Ranking nanobody variants against a Herbidospora protein

The target is a nuclear transport factor 2 family protein from Herbidospora.

Target sequence: MDPLLPAIQQMIDATNRGDGDALLGAFAEDAVVNVFGRTFEGRDRIAEWNERENIGARTTVVVTGARTTGESTTVAVTVSGEGYNGPGTLTFRTHDTLIDRLDIT

Starting nanobody, numbered sequentially along its chain: QVQLQESGGGLVQPGGSLRLSCAASGFTFSDYDMSWVRQAPGEGREWVSDIYADGSLAFYADSVKGRFTIARDNVKNTLYLLMDSLKSDDTAVYYCARPPKRRGMPGGEYDHWGQGTQVTVSS

The predicted pose of the binder on its target:
Amino acid sequence: MDPLLPAIQQMIDATNRGDGDALLGAFAEDAVVNVFGRTFEGRDRIAEWNERENIGARTTVVVTGARTTGESTTVAVTVSGEGYNGPGTLTFRTHDTLIDRLDIT
Amino acid sequence: QVQLQESGGGLVQPGGSLRLSCAASGFTFSDYDMSWVRQAPGEGREWVSDIYADGSLAFYADSVKGRFTIARDNVKNTLYLLMDSLKSDDTAVYYCARPPKRRGMPGGEYDHWGQGTQVTVSS
């Protein structure tokens, strides 16, 4: 399993401890989160997603694998919380040490 | 018992418009986000649009952005899909679907489905 870039590790750790400010700090100001085709553009929209569907749903993420190819990192996870419980895939793209895109599938 | 009943489908020419309705009963409609999902013949289900429980924010698949509008009436317990500029690729059975009351990551699940209404776009 490849080591995770600091911003990716920060986002995951912030999710697990319920720290919304630390989570947002891992994202670029114009970043995009894509959740099964629903897109949340910019930190304000990402904060809304986080409060409704991630930290606000008491999401816990356990990393089960990671692979980085170029600027893209695919992280296999086990998710638990008030909604879905089971495997998932987080695909991060980073720019200037921050996350500029996250695709959740 | 939760019920979702779609109506308003039909045959329409390319460039035409349709308005789909979904009558909801057996649950507190205003507590749930709602979705439209479609299925073309021989294909898997494709998410089309979501709307928040209070109607404050709506989302669209790239394939329908700018052409479709989701709306809800929490007094009449009805979900709508206004479809403009229809294309042959929009031909499908359209389902009203209810996500879990508490959505979470990754957020692709539905706990109830309607029976569907057929939309056919043909010249």
């Amino acid at each position: 399993m490849d080591p995770l870039l600091p911003a990716i590790q920060q986002m995951i750790d912030a999710t697990n401890r319920g720290d919304g400010d630390a989570l947002l700090g891992a994202f670029a100001e114009d970043a995009v989160v894509n959740v099964f085709g629903r897109t949340f553009e910019g930190r304000d929209r990402i904060a809304e997603w986080n409060e409704r569907e991630n930290i606000g749903a008491r999401t816990t993420v356990v990393v089960t694998g990671a692979r980085t190819t170029g600027e893209s990192t695919t992280v296999a996870v086990t998710v638990s919380g008030e909604g879905y419980n089971g495997p998932g895939t987080l695909t991060f793209r980073t720019h200037d040490t921050l996350i500029d895109r996250l695709d959740i599938t | 018992q939760v019920q979702l009943q779609e109506s308003g489908g039909g045959l329409v020419q390319p460039g035409g418009s349709l308005r789909l309705s979904c009558a909801a009963s057996g649950f507190t409609f205003s507590d749930y986000d709602m979705s439209w999902v479609r299925q073309a013949p021989g294909e898997g289900r494709e998410w089309v649009s979501d709307i928040y429980a209070d109607g404050s924010l709506a989302f669209y698949a790239d394939s329908v952005k700018g052409r479709f509008t989701i709306a809800r009436d929490n007094v009449k317990n009805t979900l709508y899909l206004l479809m403009d500029s229809l294309k042959s690729d929009d031909t499908a059975v359209y389902y009203c679907a209810r996500p879990p009351k508490r959505r979470g990551m990754p957020g692709g699940e539905y706990d109830h489905w309607g029976q569907g209404t057929q939309v056919t776009v043909s010249s």

All structures and binding effects described here are computed predictions, not measurements.

Would Y52L, in the binder's CDR2, hurt its grip on the target? Yes, predicted binding is far weaker. In the starting design, our first reference, Y52 lies against target R52, and with leucine there no reliable binding pose emerges. A flat ring probably supports the arginine better than a short, branched side chain can. The reference stays.

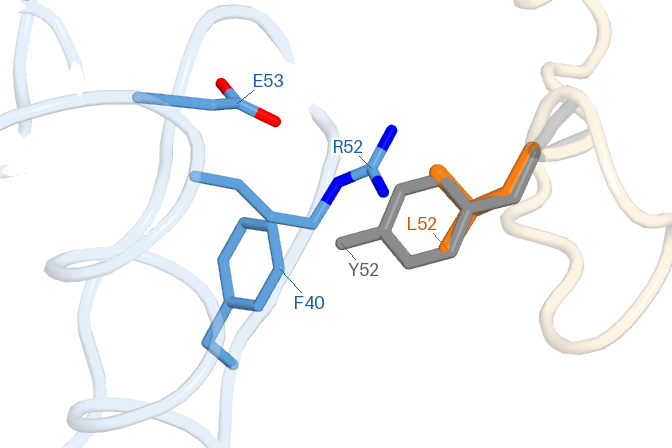
Y52L laid onto the reference pose, with the old side chain gray, the new one orange and target F40, R52 and E53 blue. These views use one predicted model apiece and draw its polar contacts as dashes; the description keeps to bonds found in a majority of the models.

Does Y52L/P106F leave the nanobody binding better or worse than the reference? Worse, by prediction. The mutations replace both the tyrosine on target R52 and the CDR3 proline resting on target F36 and Y84, and the variant cannot be placed with confidence. The drop is smaller than with Y52L alone, but there are no dependable contacts to explain why. Neither mutation is kept.

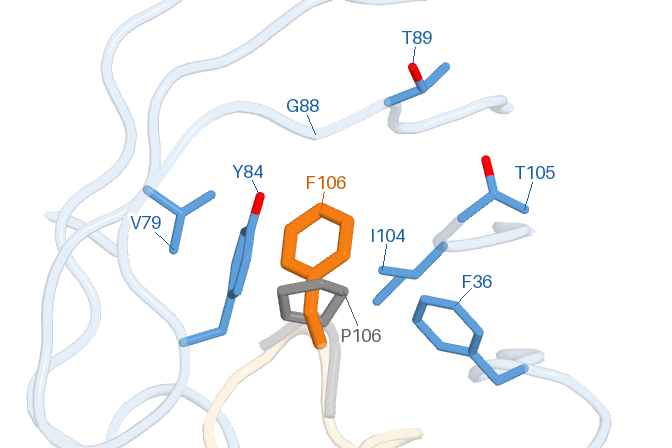
P106F among target residues including F36, V79, Y84 and I104.

In which direction does L57R/E109F shift affinity for the target? Upward; predicted affinity rises a long way. In CDR2, R57 keeps the leucine's contact with target R45 and adds a salt bridge to target E48, which may outweigh having two positive charges close together. In CDR3, F109 meets target Y84 as the glutamate does, but offers it an aromatic ring.

Elsewhere, binder Y52 gains a hydrogen bond to target E48, binder R103 a backbone hydrogen bond with target Y84, and binder P106 a contact with target T105. This round cannot divide the credit between the mutations, and both enter the new reference.

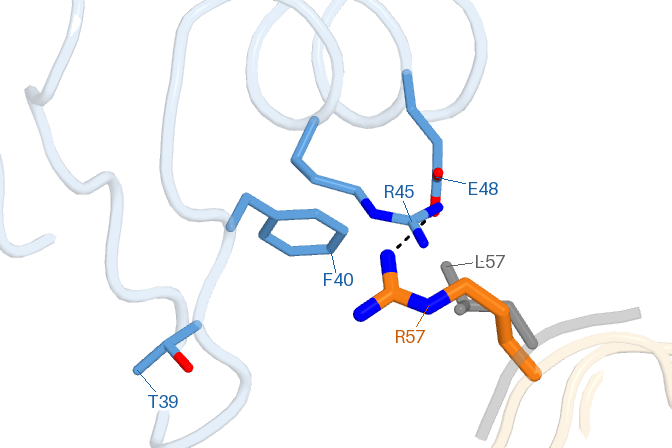
L57R beside target T39, F40, R45 and E48.

Which way does affinity move with R103L/P106L in CDR3? Sharply downward, in the prediction. R103 sits near the like charge of target R38 and bonds through its backbone to target Y84, whereas L103 only grazes that area. L106 stays on target Y84 but trades target F36 and T105 for V79 and G88. Binder M105 also shifts, from target W49 toward V61 and V79. Either mutation could be responsible, and both are set aside.

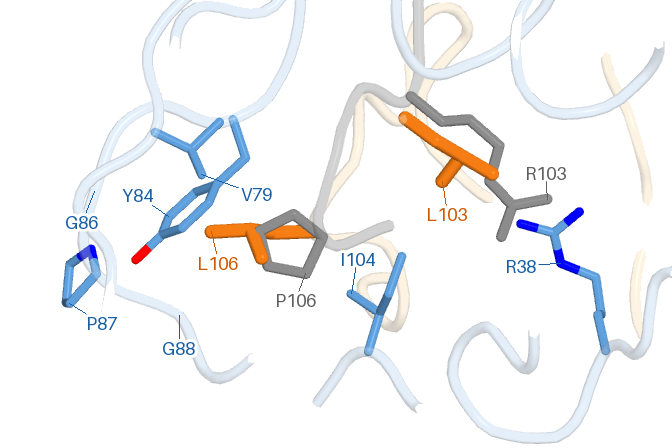
R103L/P106L with target residues including R38, V79, Y84 and G88.

Would R103Y by itself loosen the binder's hold? Yes, it is expected to weaken binding greatly, and no trustworthy pose remains. Removing a positive charge near target R38 might look helpful, and the bond to target Y84 uses only backbone, so the old contacts do not explain the loss. Perhaps arginine helps the loop keep its shape. R103 stays.

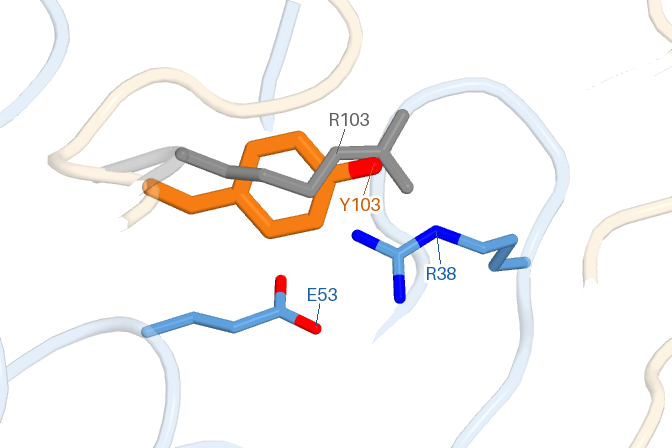
R103Y near target R38 and E53.

Is binding better or worse with R103P/F109D? Much worse, as modelled, with no convincing placement on the target. Proline restricts the backbone where R103 bonds to target Y84, while aspartate puts a charge where F109 lies against that same tyrosine. Either could plausibly unsettle CDR3, and the reference is unchanged.

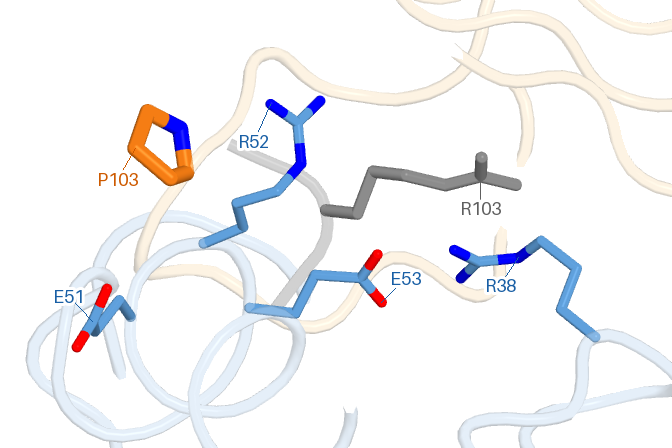
R103P laid onto the reference pose, with target R38, E51, R52 and E53.

Can you predict how G104Y shifts affinity? Upward; affinity likely rises. The CDR3 glycine only brushes target E53, A57, G83 and Y84, while tyrosine settles against G83 and Y84. Its neighbours adjust: binder R102 reaches target A57, binder M105 gains target N54 but leaves W49 and L90, and binder R103 loses its backbone bond with target Y84. The added packing seems to outweigh those losses, and Y104 joins the reference.

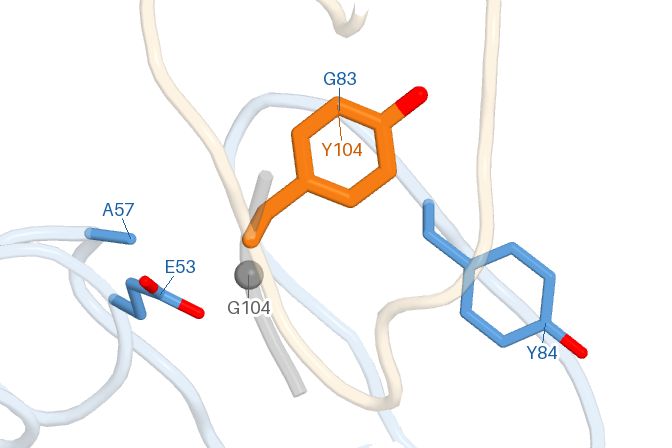
G104Y with target E53, A57, G83 and Y84.

Where does affinity go with M105L? Far down, by computation. In the reference, this CDR3 methionine touches target N54, T59 and I104, and its backbone hydrogen-bonds to that of target E53. Leucine keeps T59 and I104 and picks up target W49, but loses N54 and the bond. Both side chains are hydrophobic, so the likely issue is shape: a flexible, unbranched chain may fit where a forked one sits awkwardly. M105 is retained.

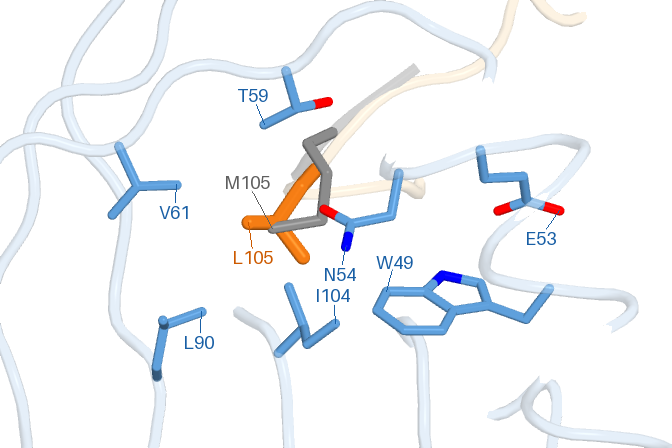
M105L among target residues including W49, E53, N54, T59 and I104.

Would M105L/P106V hurt the grip on the target? Yes, modelled binding is much weaker. Here L105 preserves the backbone bond with target E53 and touches target W49, T59, V79, L90 and I104, though again not N54. V106 keeps the proline's contact with target Y84 and adds F36. These contacts look reasonable and do not explain the drop. Leucine is common to this round and the previous one, which suggests that its shape matters more than the backbone bond. The reference stands.

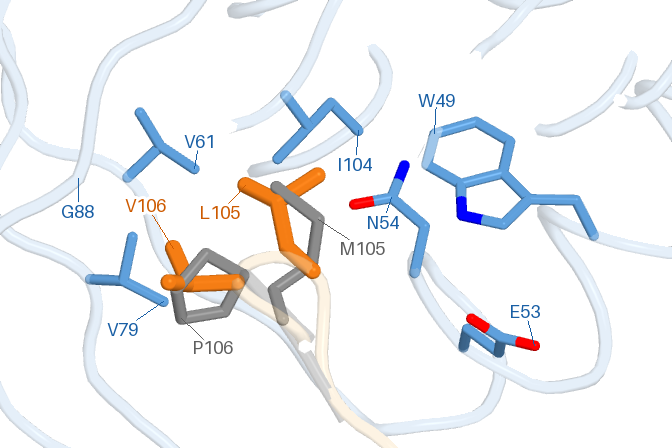
M105L/P106V with target residues including W49, E53, V79 and I104.

Does F59N/P106Q make for better or worse binding than the reference? Far worse in the prediction, which leaves the pose uncertain. F59 in CDR2 normally covers target R38 and F40, and P106 rests on target Y84. Both become polar amides, which probably suit these largely aromatic surfaces poorly, although their effects cannot be separated. Neither is carried forward.

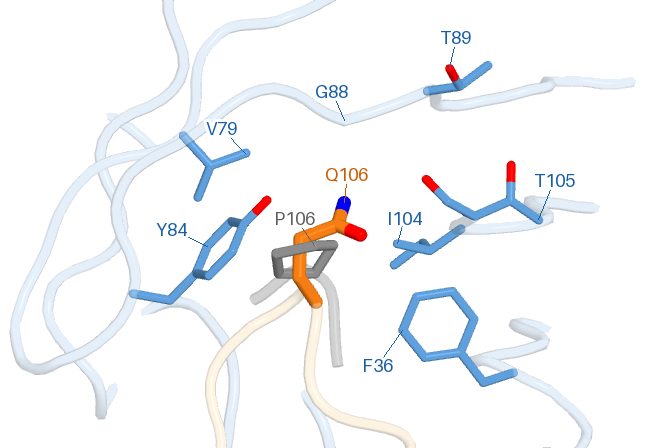
P106Q near target residues including F36, V79, Y84 and G88.

In which direction does G107H push affinity? Downward; it likely drops a great deal. The CDR3 glycine scarcely reaches target V35 and F36, whereas histidine presses against target F36 and Y84. The extra contact does not account for the loss. The loop may need glycine's small size or backbone freedom here, and the reference keeps it.

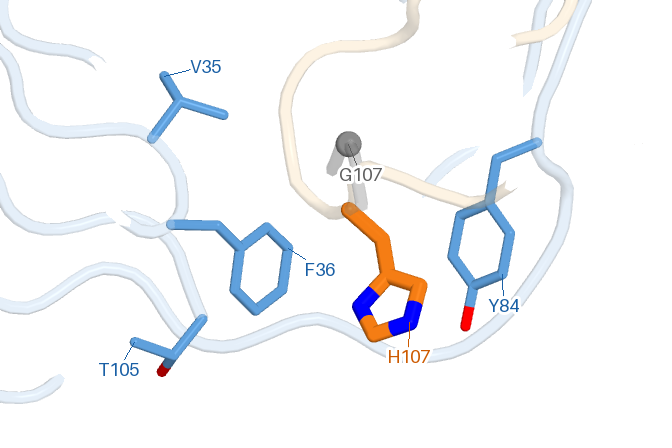
G107H beside target V35, F36, Y84 and T105.

Which way does R57K/Y104W move affinity? Steeply downward, as computed, and no reliable pose is found. R57 forms a salt bridge with target E48, lies along target R45 and hydrogen-bonds to the backbone of target T39, a network that lysine may not reproduce despite its charge. Tryptophan may be too bulky where Y104 meets target G83 and Y84. The round isolates neither mutation, and both are dropped.

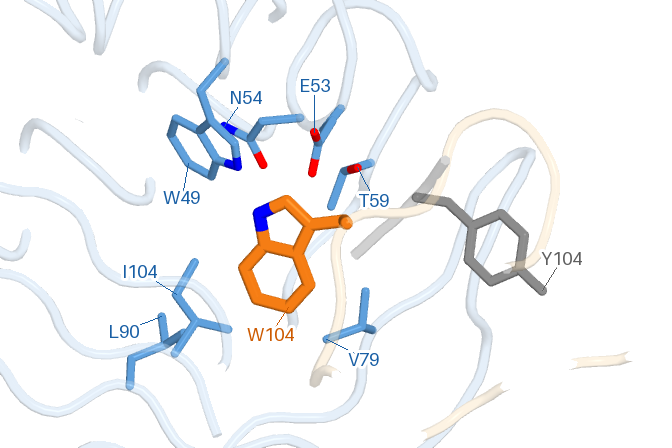
Y104W with target residues including W49, E53, N54 and V79.

Would D33Y/G108W weaken the binder's hold? Yes, predicted binding suffers heavily, and the complex has no well-defined arrangement. D33Y removes the CDR1 charge that pairs with target R52. G108W puts a very large side chain at a CDR3 position that only skims target F36. The lost salt bridge, crowding or both may be to blame, and the reference stays as it is.

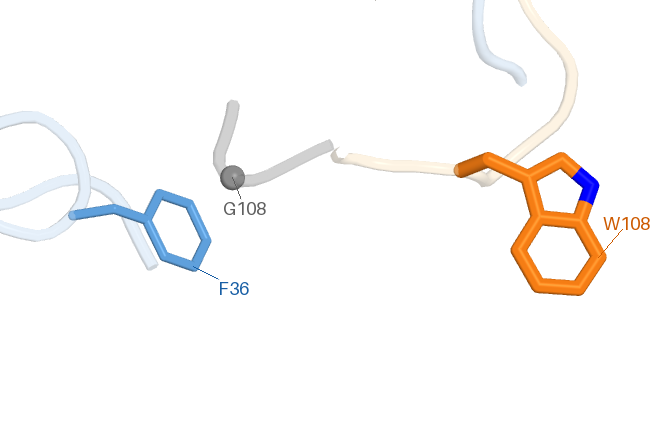
G108W laid onto the reference pose, next to target F36.

Is the nanobody a better or worse binder with D50Q? Far worse, by prediction, with no dependable pose. D50 in CDR2 sits against target R38 and forms a salt bridge with it. Glutamine is longer and neutral, so the result suggests that this arginine needs a closely fitted negative partner. D50 remains.

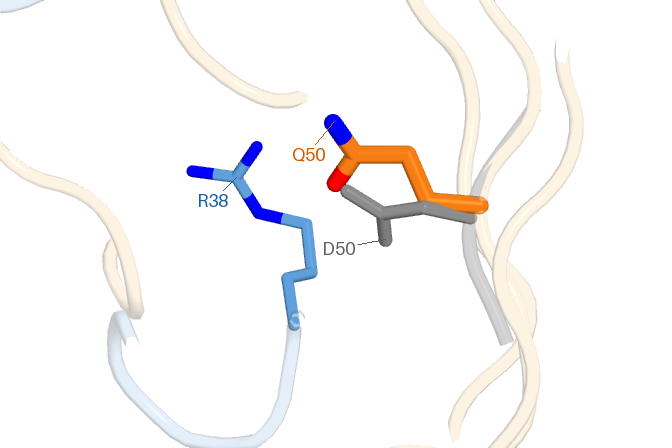
D50Q beside target R38.

Can you predict the shift in affinity with F109D alone? Downward; a large fall is expected. The F109 ring lies on target Y84, and with aspartate the binder cannot be confidently placed. Charge may not be the whole reason, since the starting glutamate also reaches Y84. Aspartate is probably too short as well as too polar to stand in for the ring. F109 is kept.

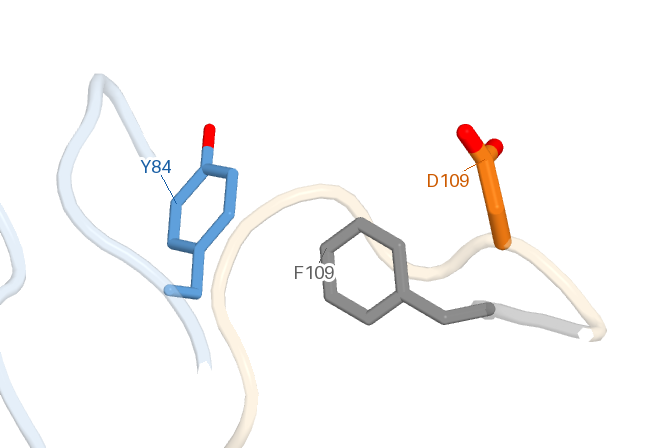
F109D laid onto the reference pose, with target Y84.

Which direction does affinity take with Y104G/P106V? Upward, in the prediction. Back to glycine, binder position 104 gives up its packing on target G83 and Y84 but makes a backbone hydrogen bond with target E53. Where P106 touches only target Y84, valine nestles among target F36, V79, Y84, G88 and I104. Binder R102 and R103 gain backbone bonds with target G83 and Y84 respectively, although binder M105 leaves target I104 and binder D33 comes near the like charge of target E53.

Glycine may give the loop room to seat the valine, but neither mutation is tested alone on this reference, so the gain belongs to the pair. Both are carried forward.

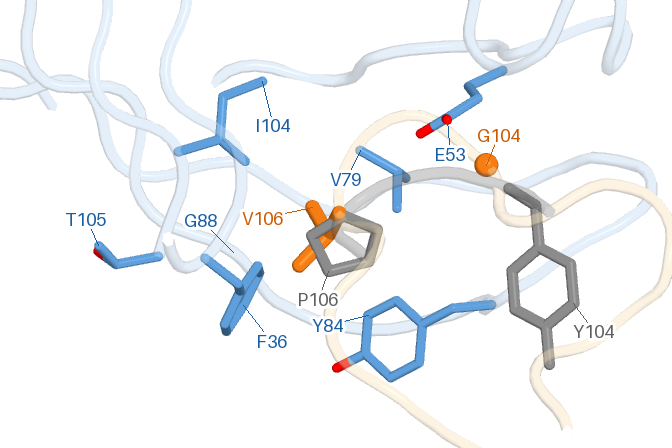
Y104G/P106V with target residues including F36, E53, V79, Y84 and I104.

The best design overall is the starting nanobody with L57R/P106V/E109F. It is predicted to bind far better than the start, and its interface is modelled with confidence.

Its sequence: QVQLQESGGGLVQPGGSLRLSCAASGFTFSDYDMSWVRQAPGEGREWVSDIYADGSRAFYADSVKGRFTIARDNVKNTLYLLMDSLKSDDTAVYYCARPPKRRGMVGGFYDHWGQGTQVTVSS

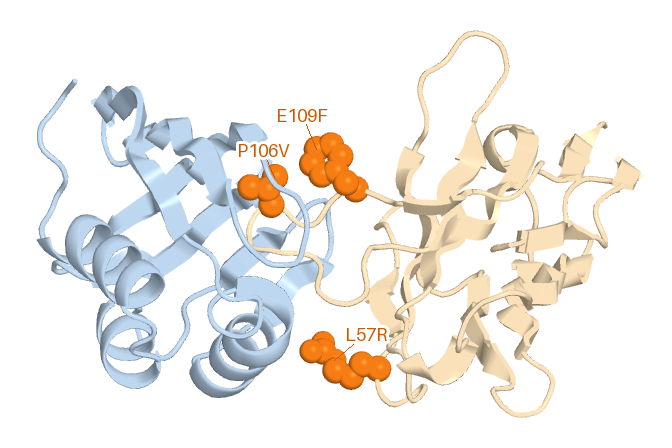
The whole final complex, with the target pale blue, the binder pale orange and the L57R/P106V/E109F side chains as orange spheres.

The predictions favor a binder that meets this target's charged residues with opposite charges and aromatic rings. Binder D33 pairs with target R52, binder D50 with target R38, and binder R57 with target E48. Around them, binder Y52 lies on target E48 and R52, binder F59 on target R38 and F40, and the binder's framework W47, never varied here, on target G37 and R38. Single mutations support D50 and Y52 most directly.

In CDR3, the predictions favor hydrophobic side chains of particular shapes: flexible methionine at 105 reaching target V61, V79 and L90, compact valine at 106 against target F36 and Y84 with glycine at 104, and phenylalanine at 109 on target Y84. Binder R102 pairs with target E82, arginine is preferred at 103, and the loop's backbone bonds to target E53, G83 and Y84. They argue against neutralizing D50, replacing the rings at 52 or 109 with smaller side chains, putting leucine at 105 or adding bulk at 107, even when a mutation looks conservative or adds contact.